# Mutational analysis of an antibody Fv against a schistosome glutathione S-transferase

The target is the N-terminal domain of the class-mu 28 kDa glutathione S-transferase of Schistosoma mansoni: EHIKVIYFDGRGRAESIRMTLVAAGVDYEDERISFQDWPKIKPTIPGGRLPAVKVTDDHGHVKWMLESLAIARYMAKKHHMMG

The starting binder is an antibody Fv: VH: QVQLVQSGAEVKKPGASVKVSCKASGYTSTSSVFHWVRQAPGQGLEWMGRIIPSSGGTKYAPRLQDRVTMTRDTSTSTVYMELSSLRSEDTAVYYCARFDFRPPTPAFYWGQGTTVTVSS VL: DVVMTQSPLSLPVTLGQPASISCKSSQSSEEEVIYYPVNWFQQRPGQSPRRLIYETALRASGVPDRFSGSGSGTDFTLKISRVEAEDVGVYYCMQMQENSDTFGQGTRLEIK

Co-folded model of the target and the binder:
């Protein structure tokens, strides 16, 4: 499974997502988008907003998560972090 | 360039089985999935299932899961789809398709199709 | 199971005019903030399908820039900015989810 975090170059709202993944011990790719490149990339991002998280499984299936809450639910389910 | 070559056309009677092969050549990717898709005459595409050649792992469409088996032979770069208990409504063109999903460029290749005719 | 619903099923278009094809997934993910992308395939008469669009909006290699894809939530669109004679065929959307891979019914594009 491959996890990619996509945001503008900087800390902002993506920083809480990055820290959540680090705290869970989850590896991820950190992709930083310039404002110059954003109009070209925006149509490929569901919802047209950043931050976004792209998850690709071992079968090539892709899903996107938009927002730290979705990431927290995903991580809890995957790692049985909820009691 | 990846090429997918499928086995030839088949004519079968109801109740028989058919096994279609799909041989890949010219590929280099280790991250690939083979899909099987069929198309009845005048109809749209129907996903049948997929197989991961590296592990042999399979997933089948629920409507077909009791009759379809997918296998692979890594030494010949070939995947197989076998459909049992054939019925006339299984008459279709059967396609294999290979999805290479690793960067730099994901690609989706289709075989030429194999016509299977089921008639008494 | 996920159902992909295309509209229209038949699309007569005048050469040089735009065409638009809709595809709707029966699975909503907006309230759950999980989104699945769509592929678009073209099948010309007598040929195997080929992929036009992957990941909702990215053109596959060799696909002319008159083809574009977009989508939001469960609603997806394939557009052809100027239809050419070689565009005749059937167009399919496909969504790959964790437990379900599904094609739409197809849209037959014809020159009128």
């Amino acid at each position: 499974e491959h996890i990619k975090v996509i945001y503008f170059d900087g800390r902002g709202r993506a920083e809480s997502i990055r820290m959540t993944l680090v705290a869970a011990g989850v590896d991820y790719e950190d992709e930083r988008i310039s404002f110059q490149d954003w109009p070209k990339i925006k149509p490929t991002i569901p919802g047209g907003r950043l931050p976004a998280v792209k998850v690709t499984d071992d079968h090539g299936h892709v899903k996107w998560m938009l927002e730290s809450l979705a990431i927290a639910r995903y991580m809890a389910k995957k790692h049985h972090m909820m009691g | 360039q990846v090429q997918l070559v499928q086995s030839g056309a088949e004519v079968k009677k109801p109740g028989a089985s058919v096994k279609v092969s799909c041989k890949a050549s010219g590929y280099t990717s280790t991250s690939s999935v083979f899909h099987w898709v069929r198309q009845a005459p005048g109809q749209g595409l129907e996903w049948m299932g997929r197989i991961i050649p590296s592990s042999g792992g399979t997933k089948y469409a629920p409507r077909l899961q009791d009759r379809v088996t997918m296998t692979r032979d890594t030494s010949t770069s070939t995947v197989y789809m076998e459909l049992s208990s054939l019925r006339s409504e299984d008459t279709a063109v059967y396609y294999c398709a290979r999805f290479d999903f690793r960067p730099p460029t994901p690609a989706f290749y289709w075989g030429q199709g194999t016509t299977v005719t089921v008639s008494s | 199971d996920v159902v992909m619903t295309q509209s229209p099923l038949s699309l007569p278009v005048t050469l040089g005019q735009p065409a638009s094809i809709s595809c709707k997934s029966s699975q909503s993910s907006e309230e759950e903030v999980i989104y699945y992308p769509v592929n678009w395939f073209q099948q010309r008469p007598g040929q195997s399908p080929r992929r036009l669009i992957y990941e909702t909006a990215l053109r596959a290699s060799g696909v002319p820039d008159r083809f574009s894809g977009s989508g939001s939530g469960t609603d997806f669109t394939l557009k052809i900015s100027r239809v050419e004679a070689e565009d005749v065929g059937v167009y399919y959307c496909m969504q790959m989810q964790e437990n379900s891979d599904t094609f739409g019914q197809g849209t037959r594009l014809e020159i009128k």

The site centres on two target strands spanning Lys54 to Met65, joined by a turn at Asp58 and His59. Flanking them are Pro43, Thr44 and Pro46, and a loop leading from Leu66 into the helix bearing Ala70 and Tyr74.

Numbering is sequential along each chain. Binder residues are labelled heavy-chain or light-chain, and unlabelled numbered residues belong to the target. All structures and binding changes are computed, and none has been confirmed by measurement. Each mutant is made from the running best and compared with it.

## Heavy-chain T105L + light-chain A57S + L58F

Light-chain Ala57 rests against Pro43 and Thr44, and light-chain Leu58 against Thr44, while heavy-chain Thr105 has no stable contact. The mutations are predicted to be tolerated, without gain, and are not kept. The serine only grazes its partners and the phenylalanine retains Thr44, suggesting a permissive edge.

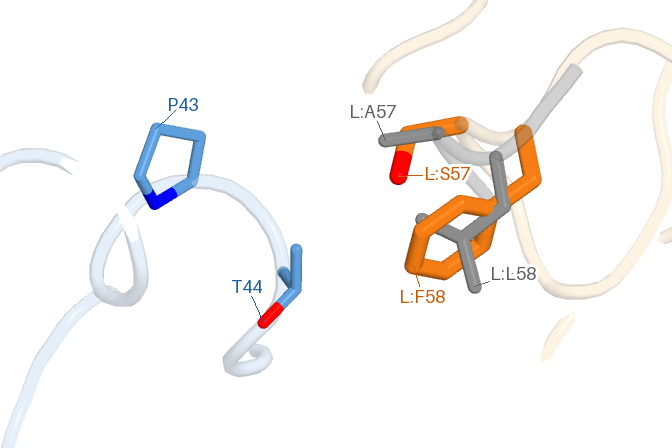
Light-chain A57S + L58F beside Pro43 and Thr44, with old side chains gray, new ones orange and target residues blue. Dashes in these pictures mark polar contacts in a single prediction; the text goes by what most predictions agree on, which may be fewer bonds.

## Light-chain P37L

Light-chain Pro37 lies against Val62. Leucine brings a large predicted loss, and the complex cannot be modelled reliably. Proline may shape CDR-L1, or fit where leucine cannot.

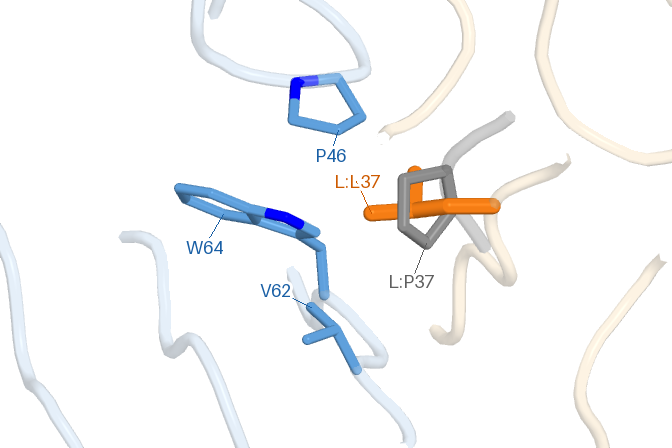
Light-chain P37L with Pro46, Val62 and Trp64.

## Heavy-chain F99N + light-chain V33F + Y35F

Heavy-chain Phe99 touches Gly60, and light-chain Val33 touches Ala70. Light-chain Tyr35 meets Pro46 and Leu66 and pairs its backbone with Trp64. Computed binding goes up, making this the running best.

Light-chain Phe33 reaches Met65, Glu67, Ala70, Ile71 and Tyr74 and forms a backbone hydrogen bond with Leu66. Light-chain Phe35 preserves the tyrosine's contacts, while the asparagine scarcely reaches Gly60. Covering the largely nonpolar patch around Ala70 plausibly explains the gain, although no mutation is isolated.

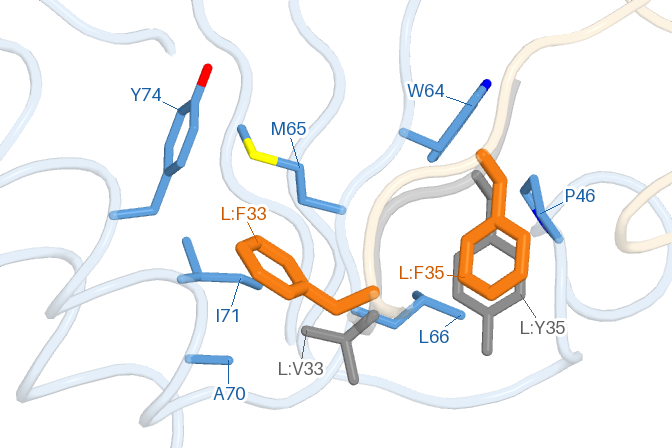
Light-chain V33F + Y35F with Pro46, Trp64, Met65, Leu66, Ala70 and Tyr74.

## Heavy-chain F101H

Heavy-chain Phe101 covers Thr56, His59 and Gly60. With histidine, predicted affinity is essentially unchanged. The new ring stays on the turn and hydrogen-bonds to the Asp58 and Gly60 backbones, perhaps offsetting light-chain contacts lost at His61, Ile71 and Tyr74.

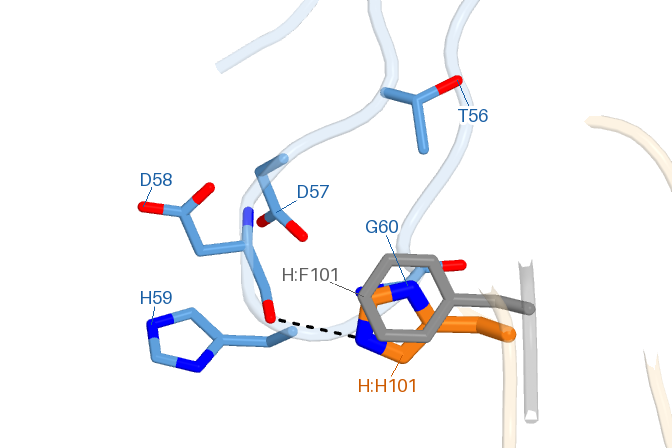
Heavy-chain F101H with Thr56 through Gly60.

## Light-chain F33Y

Light-chain Phe33 spans the patch from Met65 to Tyr74. Adding a hydroxyl is predicted to be harmless but no better. Tyrosine gives up Glu67 and Ile71 yet keeps Met65, Ala70, Tyr74 and the Leu66 bond, so either ring appears to suffice.

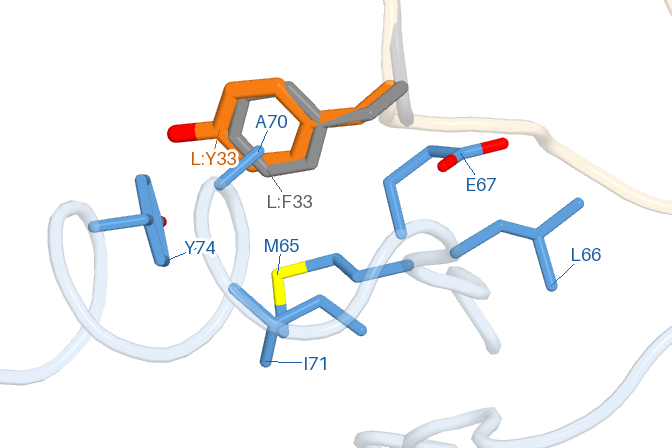
Light-chain F33Y with Met65, Leu66, Ala70 and Tyr74.

## Heavy-chain V33N + light-chain F33W + P37Y

Heavy-chain Val33 touches His59, light-chain Phe33 the Ala70 patch, and light-chain Pro37 touches Val62. The combination is predicted to be severely damaging, and no dependable bound structure emerges. Losing the proline may be enough, as with P37L, so the other mutations cannot be judged.

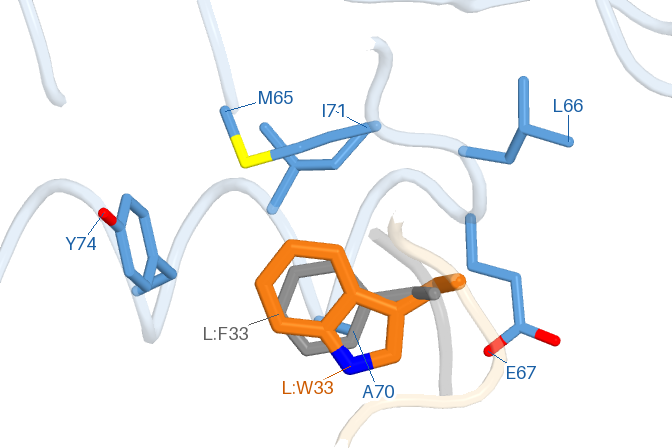
Light-chain F33W with Met65, Ala70, Ile71 and Tyr74.

## Light-chain F33V + I34L + E55H

Light-chain Phe33 covers the Ala70 patch, and light-chain Ile34 contacts Lys63, Met65 and Tyr74. Light-chain Glu55 forms a salt bridge with Lys54. Computed binding falls steeply, leaving no trustworthy arrangement to inspect. The starting design accommodates the valine, so the altered branching or the missing acid probably contributes.

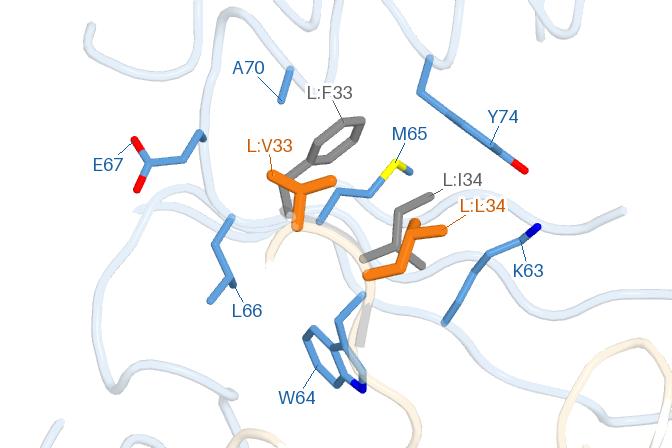
Light-chain F33V + I34L with Lys63, Met65, Ala70 and Tyr74.

## Heavy-chain R50L

Heavy-chain Arg50 hydrogen-bonds to His59 and leans on it and His61. Leucine gives a slight predicted gain and is carried forward. It touches only His59, so the contacts do not explain the result, though a neutral side chain may cost less to bury.

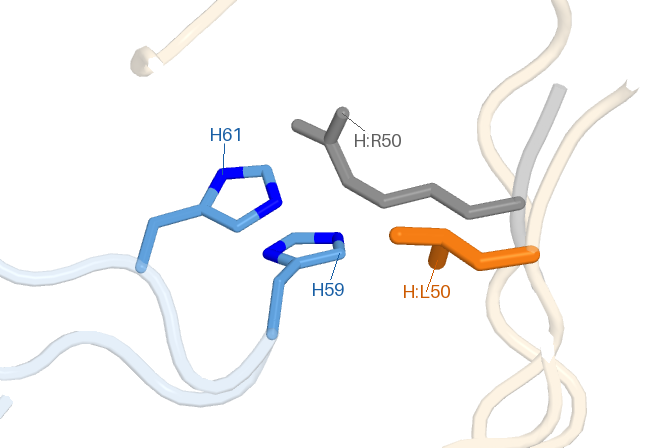
Heavy-chain R50L with His59 and His61.

## Heavy-chain P53Y + light-chain F35Y + M96S

Heavy-chain Pro53 has no lasting contact, light-chain Phe35 engages Pro46, Trp64 and Leu66, and light-chain Met96 touches His61. Computed binding holds level. Both light-chain replacements keep their partners and the heavy-chain tyrosine finds none, consistent with a largely undisturbed interface.

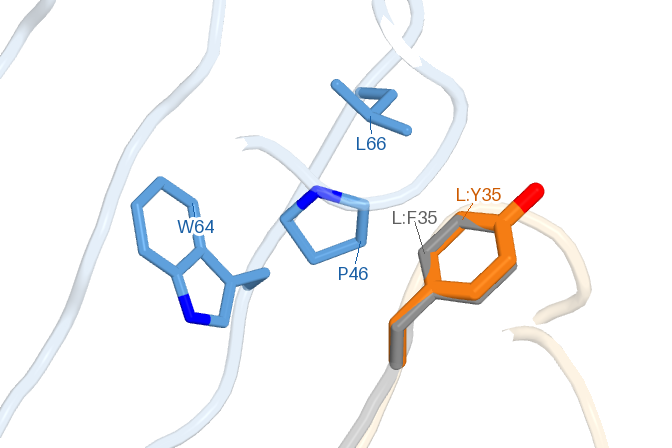
Light-chain F35Y with Pro46, Trp64 and Leu66.

## Heavy-chain S32A + light-chain F35Y + E98S

Heavy-chain Ser32 lacks a stable partner, light-chain Phe35 sits by Pro46 and Leu66, and light-chain Glu98 pairs with Lys63. The predicted effect is neutral. Tyrosine again reproduces the phenylalanine's contacts, while the new serine merely brushes His61, suggesting that the Lys63 salt bridge is dispensable.

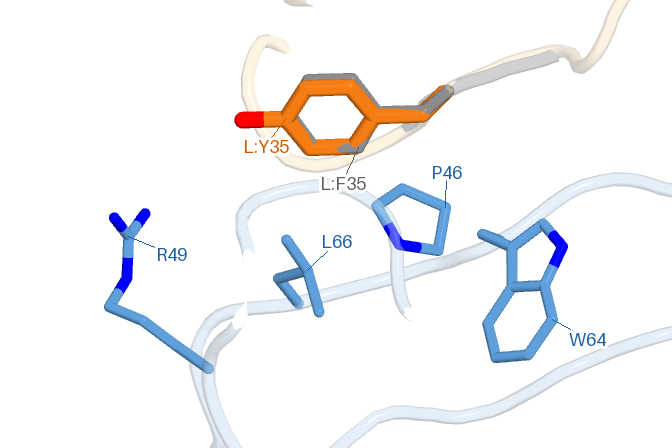
Light-chain F35Y with Pro46, Arg49, Trp64 and Leu66.

## Heavy-chain R102L

Heavy-chain Arg102 only skims His2 and Asp58. Predicted affinity hardly moves. Leucine makes similarly marginal contact with Thr56, so this position probably contributes little.

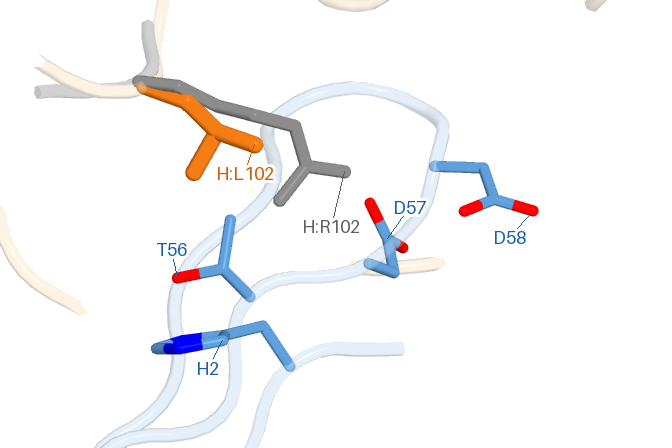
Heavy-chain R102L with His2, Thr56, Asp57 and Asp58.

## Heavy-chain I52K + light-chain Y36Q + E98Y

Heavy-chain Ile52 contacts Asp58 and His59, while light-chain Tyr36 and light-chain Glu98 hold Lys63 by packing and charge, respectively. The mutant is predicted to be harmful. The lysine hydrogen-bonds to the Asp58 backbone, but both light-chain replacements nearly disengage. Lost packing may outweigh a new salt bridge from light-chain Glu30 to Lys63.

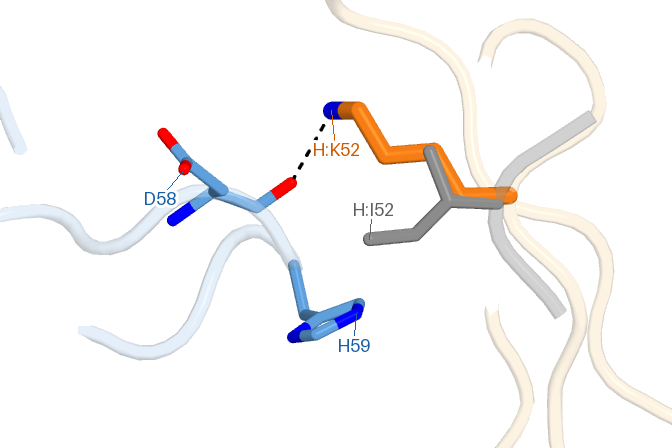
Heavy-chain I52K with Asp58 and His59.

## Heavy-chain L50R + light-chain I34V + M96K

Heavy-chain Leu50 touches His59, light-chain Ile34 reaches Lys63, Met65 and Tyr74, and light-chain Met96 meets His61. Predicted affinity is lower. The arginine finds no stable partner, the valine misses Tyr74, and the lysine hardly reaches His61. Hydrogen bonds to His61 from light-chain Gln97 and light-chain Asp101 also disappear, suggesting that added positive charge unsettles this region.

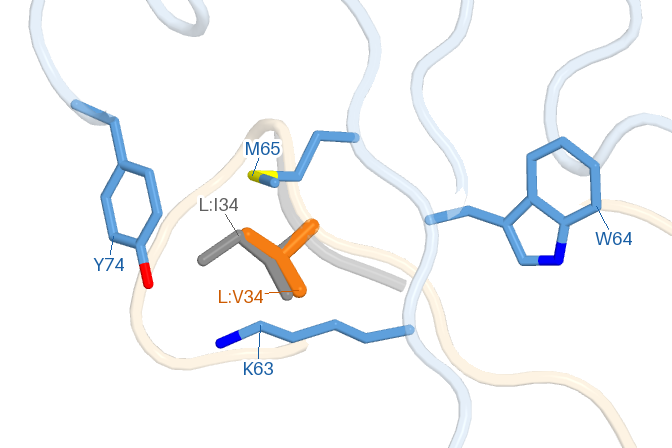
Light-chain I34V with Lys63, Trp64, Met65 and Tyr74.

## Light-chain Q97L

Light-chain Gln97 hydrogen-bonds to His61 through its backbone. Leucine leaves computed binding about the same and is not retained here. The bond persists, presumably because it does not need the side chain.

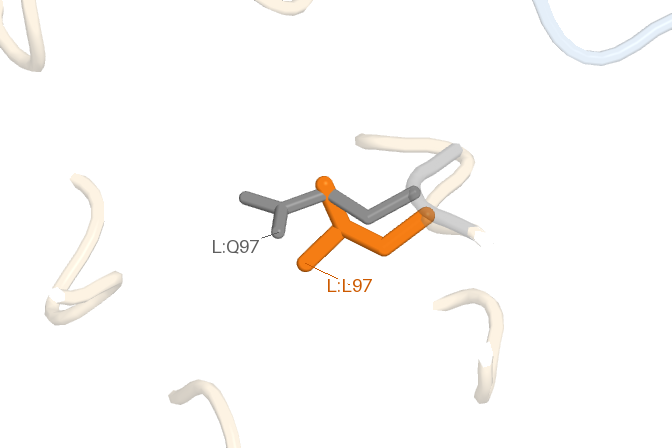
Close-up of light-chain Q97L.

## Light-chain I34V + Y36S + M96S

Light-chain Ile34 spans Lys63, Met65 and Tyr74, light-chain Tyr36 rests on Lys63, and light-chain Met96 on His61. A large predicted loss follows. The valine retains only Lys63, light-chain Ser36 just grazes Val62, and light-chain Ser96 keeps His61. Since M96S is tolerated in another combination, the shortened CDR-L1 side chains are the likelier cause.

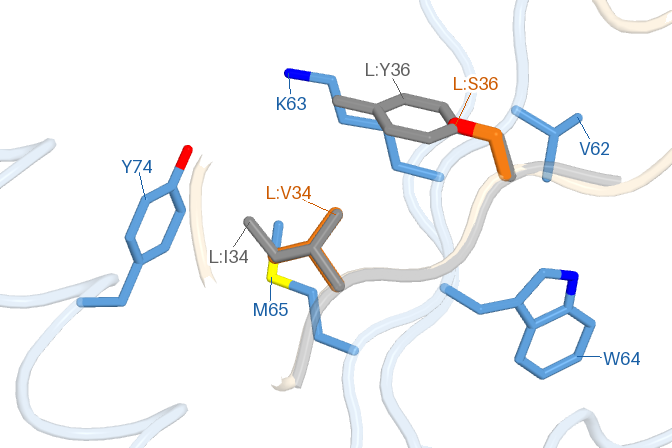
Light-chain I34V + Y36S with Val62 through Met65 and Tyr74.

## Heavy-chain F101L

Heavy-chain Phe101 lies across Thr56, His59 and Gly60. Computed binding goes down with leucine, which reaches only Gly60. Given that histidine is tolerated, the turn appears to favor a flat ring over hydrophobicity alone.

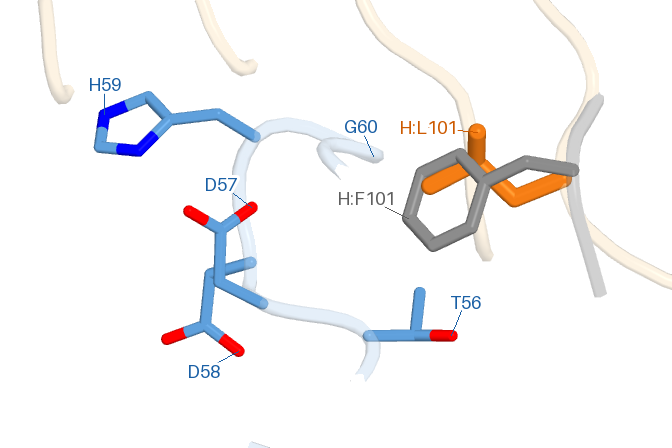
Heavy-chain F101L with Thr56 through Gly60.

## Heavy-chain I52V + light-chain E55D + Q97L

Heavy-chain Ile52 touches Asp58 and His59, light-chain Glu55 pairs with Lys54, and light-chain Gln97 bonds to His61. The combination is predicted to be advantageous and becomes the running best.

The aspartate keeps the salt bridge and adds packing and a hydrogen bond with Trp64, against which light-chain Phe35 and light-chain Pro37 now also settle. The valine keeps His59 and the leucine its backbone bond, while some CDR-L1 contact with Met65 and Leu66 is lost. With Q97L neutral alone, closer enclosure of Trp64 is a plausible explanation.

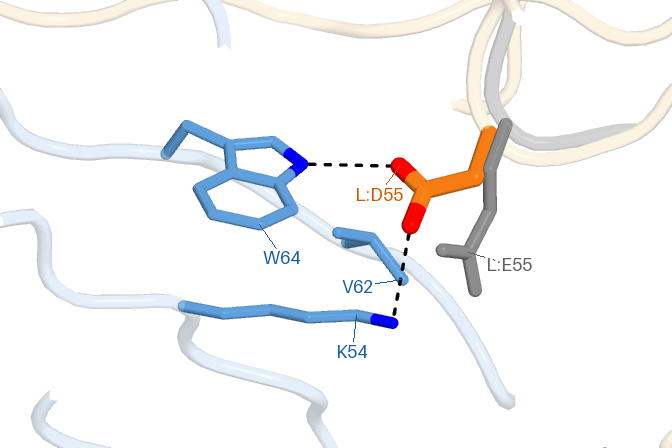
Light-chain E55D with Lys54, Val62 and Trp64.

## Light-chain F33L + F35D + L58S

Light-chain Phe33 covers Met65, Ala70 and Tyr74, light-chain Phe35 meets Pro46 and Trp64, and light-chain Leu58 touches Thr44. Predicted affinity is far lower. The backbone bonds survive, but these side chains lose Met65, Tyr74, Trp64 and Thr44. Reduced packing and a charge beside nonpolar Pro46 probably outweigh a new salt bridge between light-chain Glu31 and Arg73.

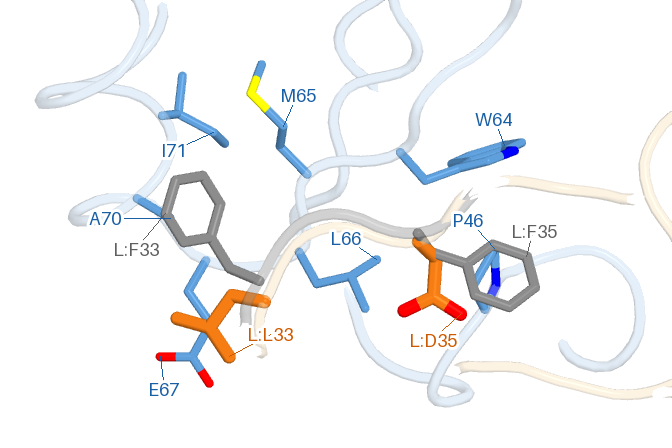
Light-chain F33L + F35D with Pro46, Trp64, Met65, Leu66, Glu67 and Ala70.

## Heavy-chain V52I

Heavy-chain Val52 contacts His59. Restoring isoleucine makes no appreciable predicted difference, so valine stays. Isoleucine regains Asp58 without evident benefit, which points to light-chain E55D as the likely source of the earlier gain.

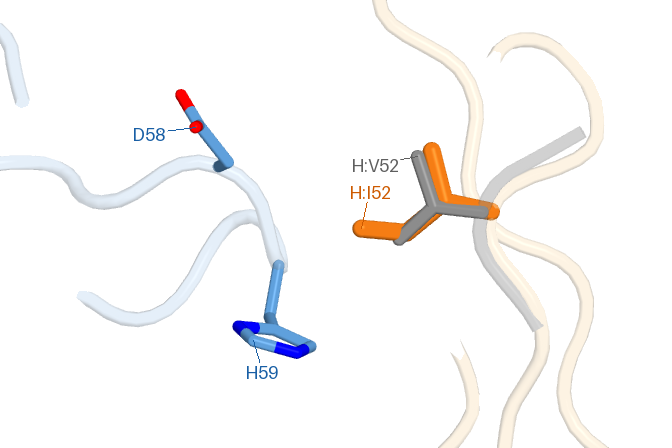
Heavy-chain V52I with Asp58 and His59.

## The resulting design and the target's preferences

The best design carries heavy-chain R50L + I52V + F99N and light-chain V33F + Y35F + E55D + Q97L: VH: QVQLVQSGAEVKKPGASVKVSCKASGYTSTSSVFHWVRQAPGQGLEWMGLIVPSSGGTKYAPRLQDRVTMTRDTSTSTVYMELSSLRSEDTAVYYCARNDFRPPTPAFYWGQGTTVTVSS VL: DVVMTQSPLSLPVTLGQPASISCKSSQSSEEEFIFYPVNWFQQRPGQSPRRLIYDTALRASGVPDRFSGSGSGTDFTLKISRVEAEDVGVYYCMQMLENSDTFGQGTRLEIK

Its predicted binding is far better than that of the starting Fv, and its interface is modelled with moderate confidence.

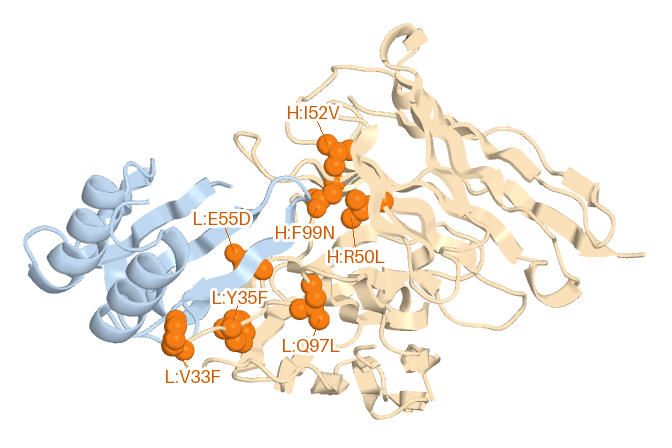
The final complex, with the target pale blue, the binder pale orange and side chains that differ from the start as orange spheres.

The predictions favor a CDR-L1 that pairs its backbone with Trp64 and Leu66 and covers the surrounding nonpolar surface. This means phenylalanine or tyrosine at light-chain positions 33 and 35, proline at 37, and probably isoleucine at 34 and tyrosine at 36 against Lys63. Light-chain position 55 appears best served by aspartate, which engages both Lys54 and Trp64.

At the His59 turn, they favor an aromatic ring at heavy-chain position 101, valine or isoleucine at 52 and, slightly, leucine at 50, with the light-chain hydrogen bonds to His61 preserved. They argue against replacing light-chain Pro37 or removing the ring of heavy-chain Phe101. On the less direct evidence of combined mutations, they also disfavor shrinking the CDR-L1 side chains, placing an acid beside Pro46, and adding positive charge near His59 and His61.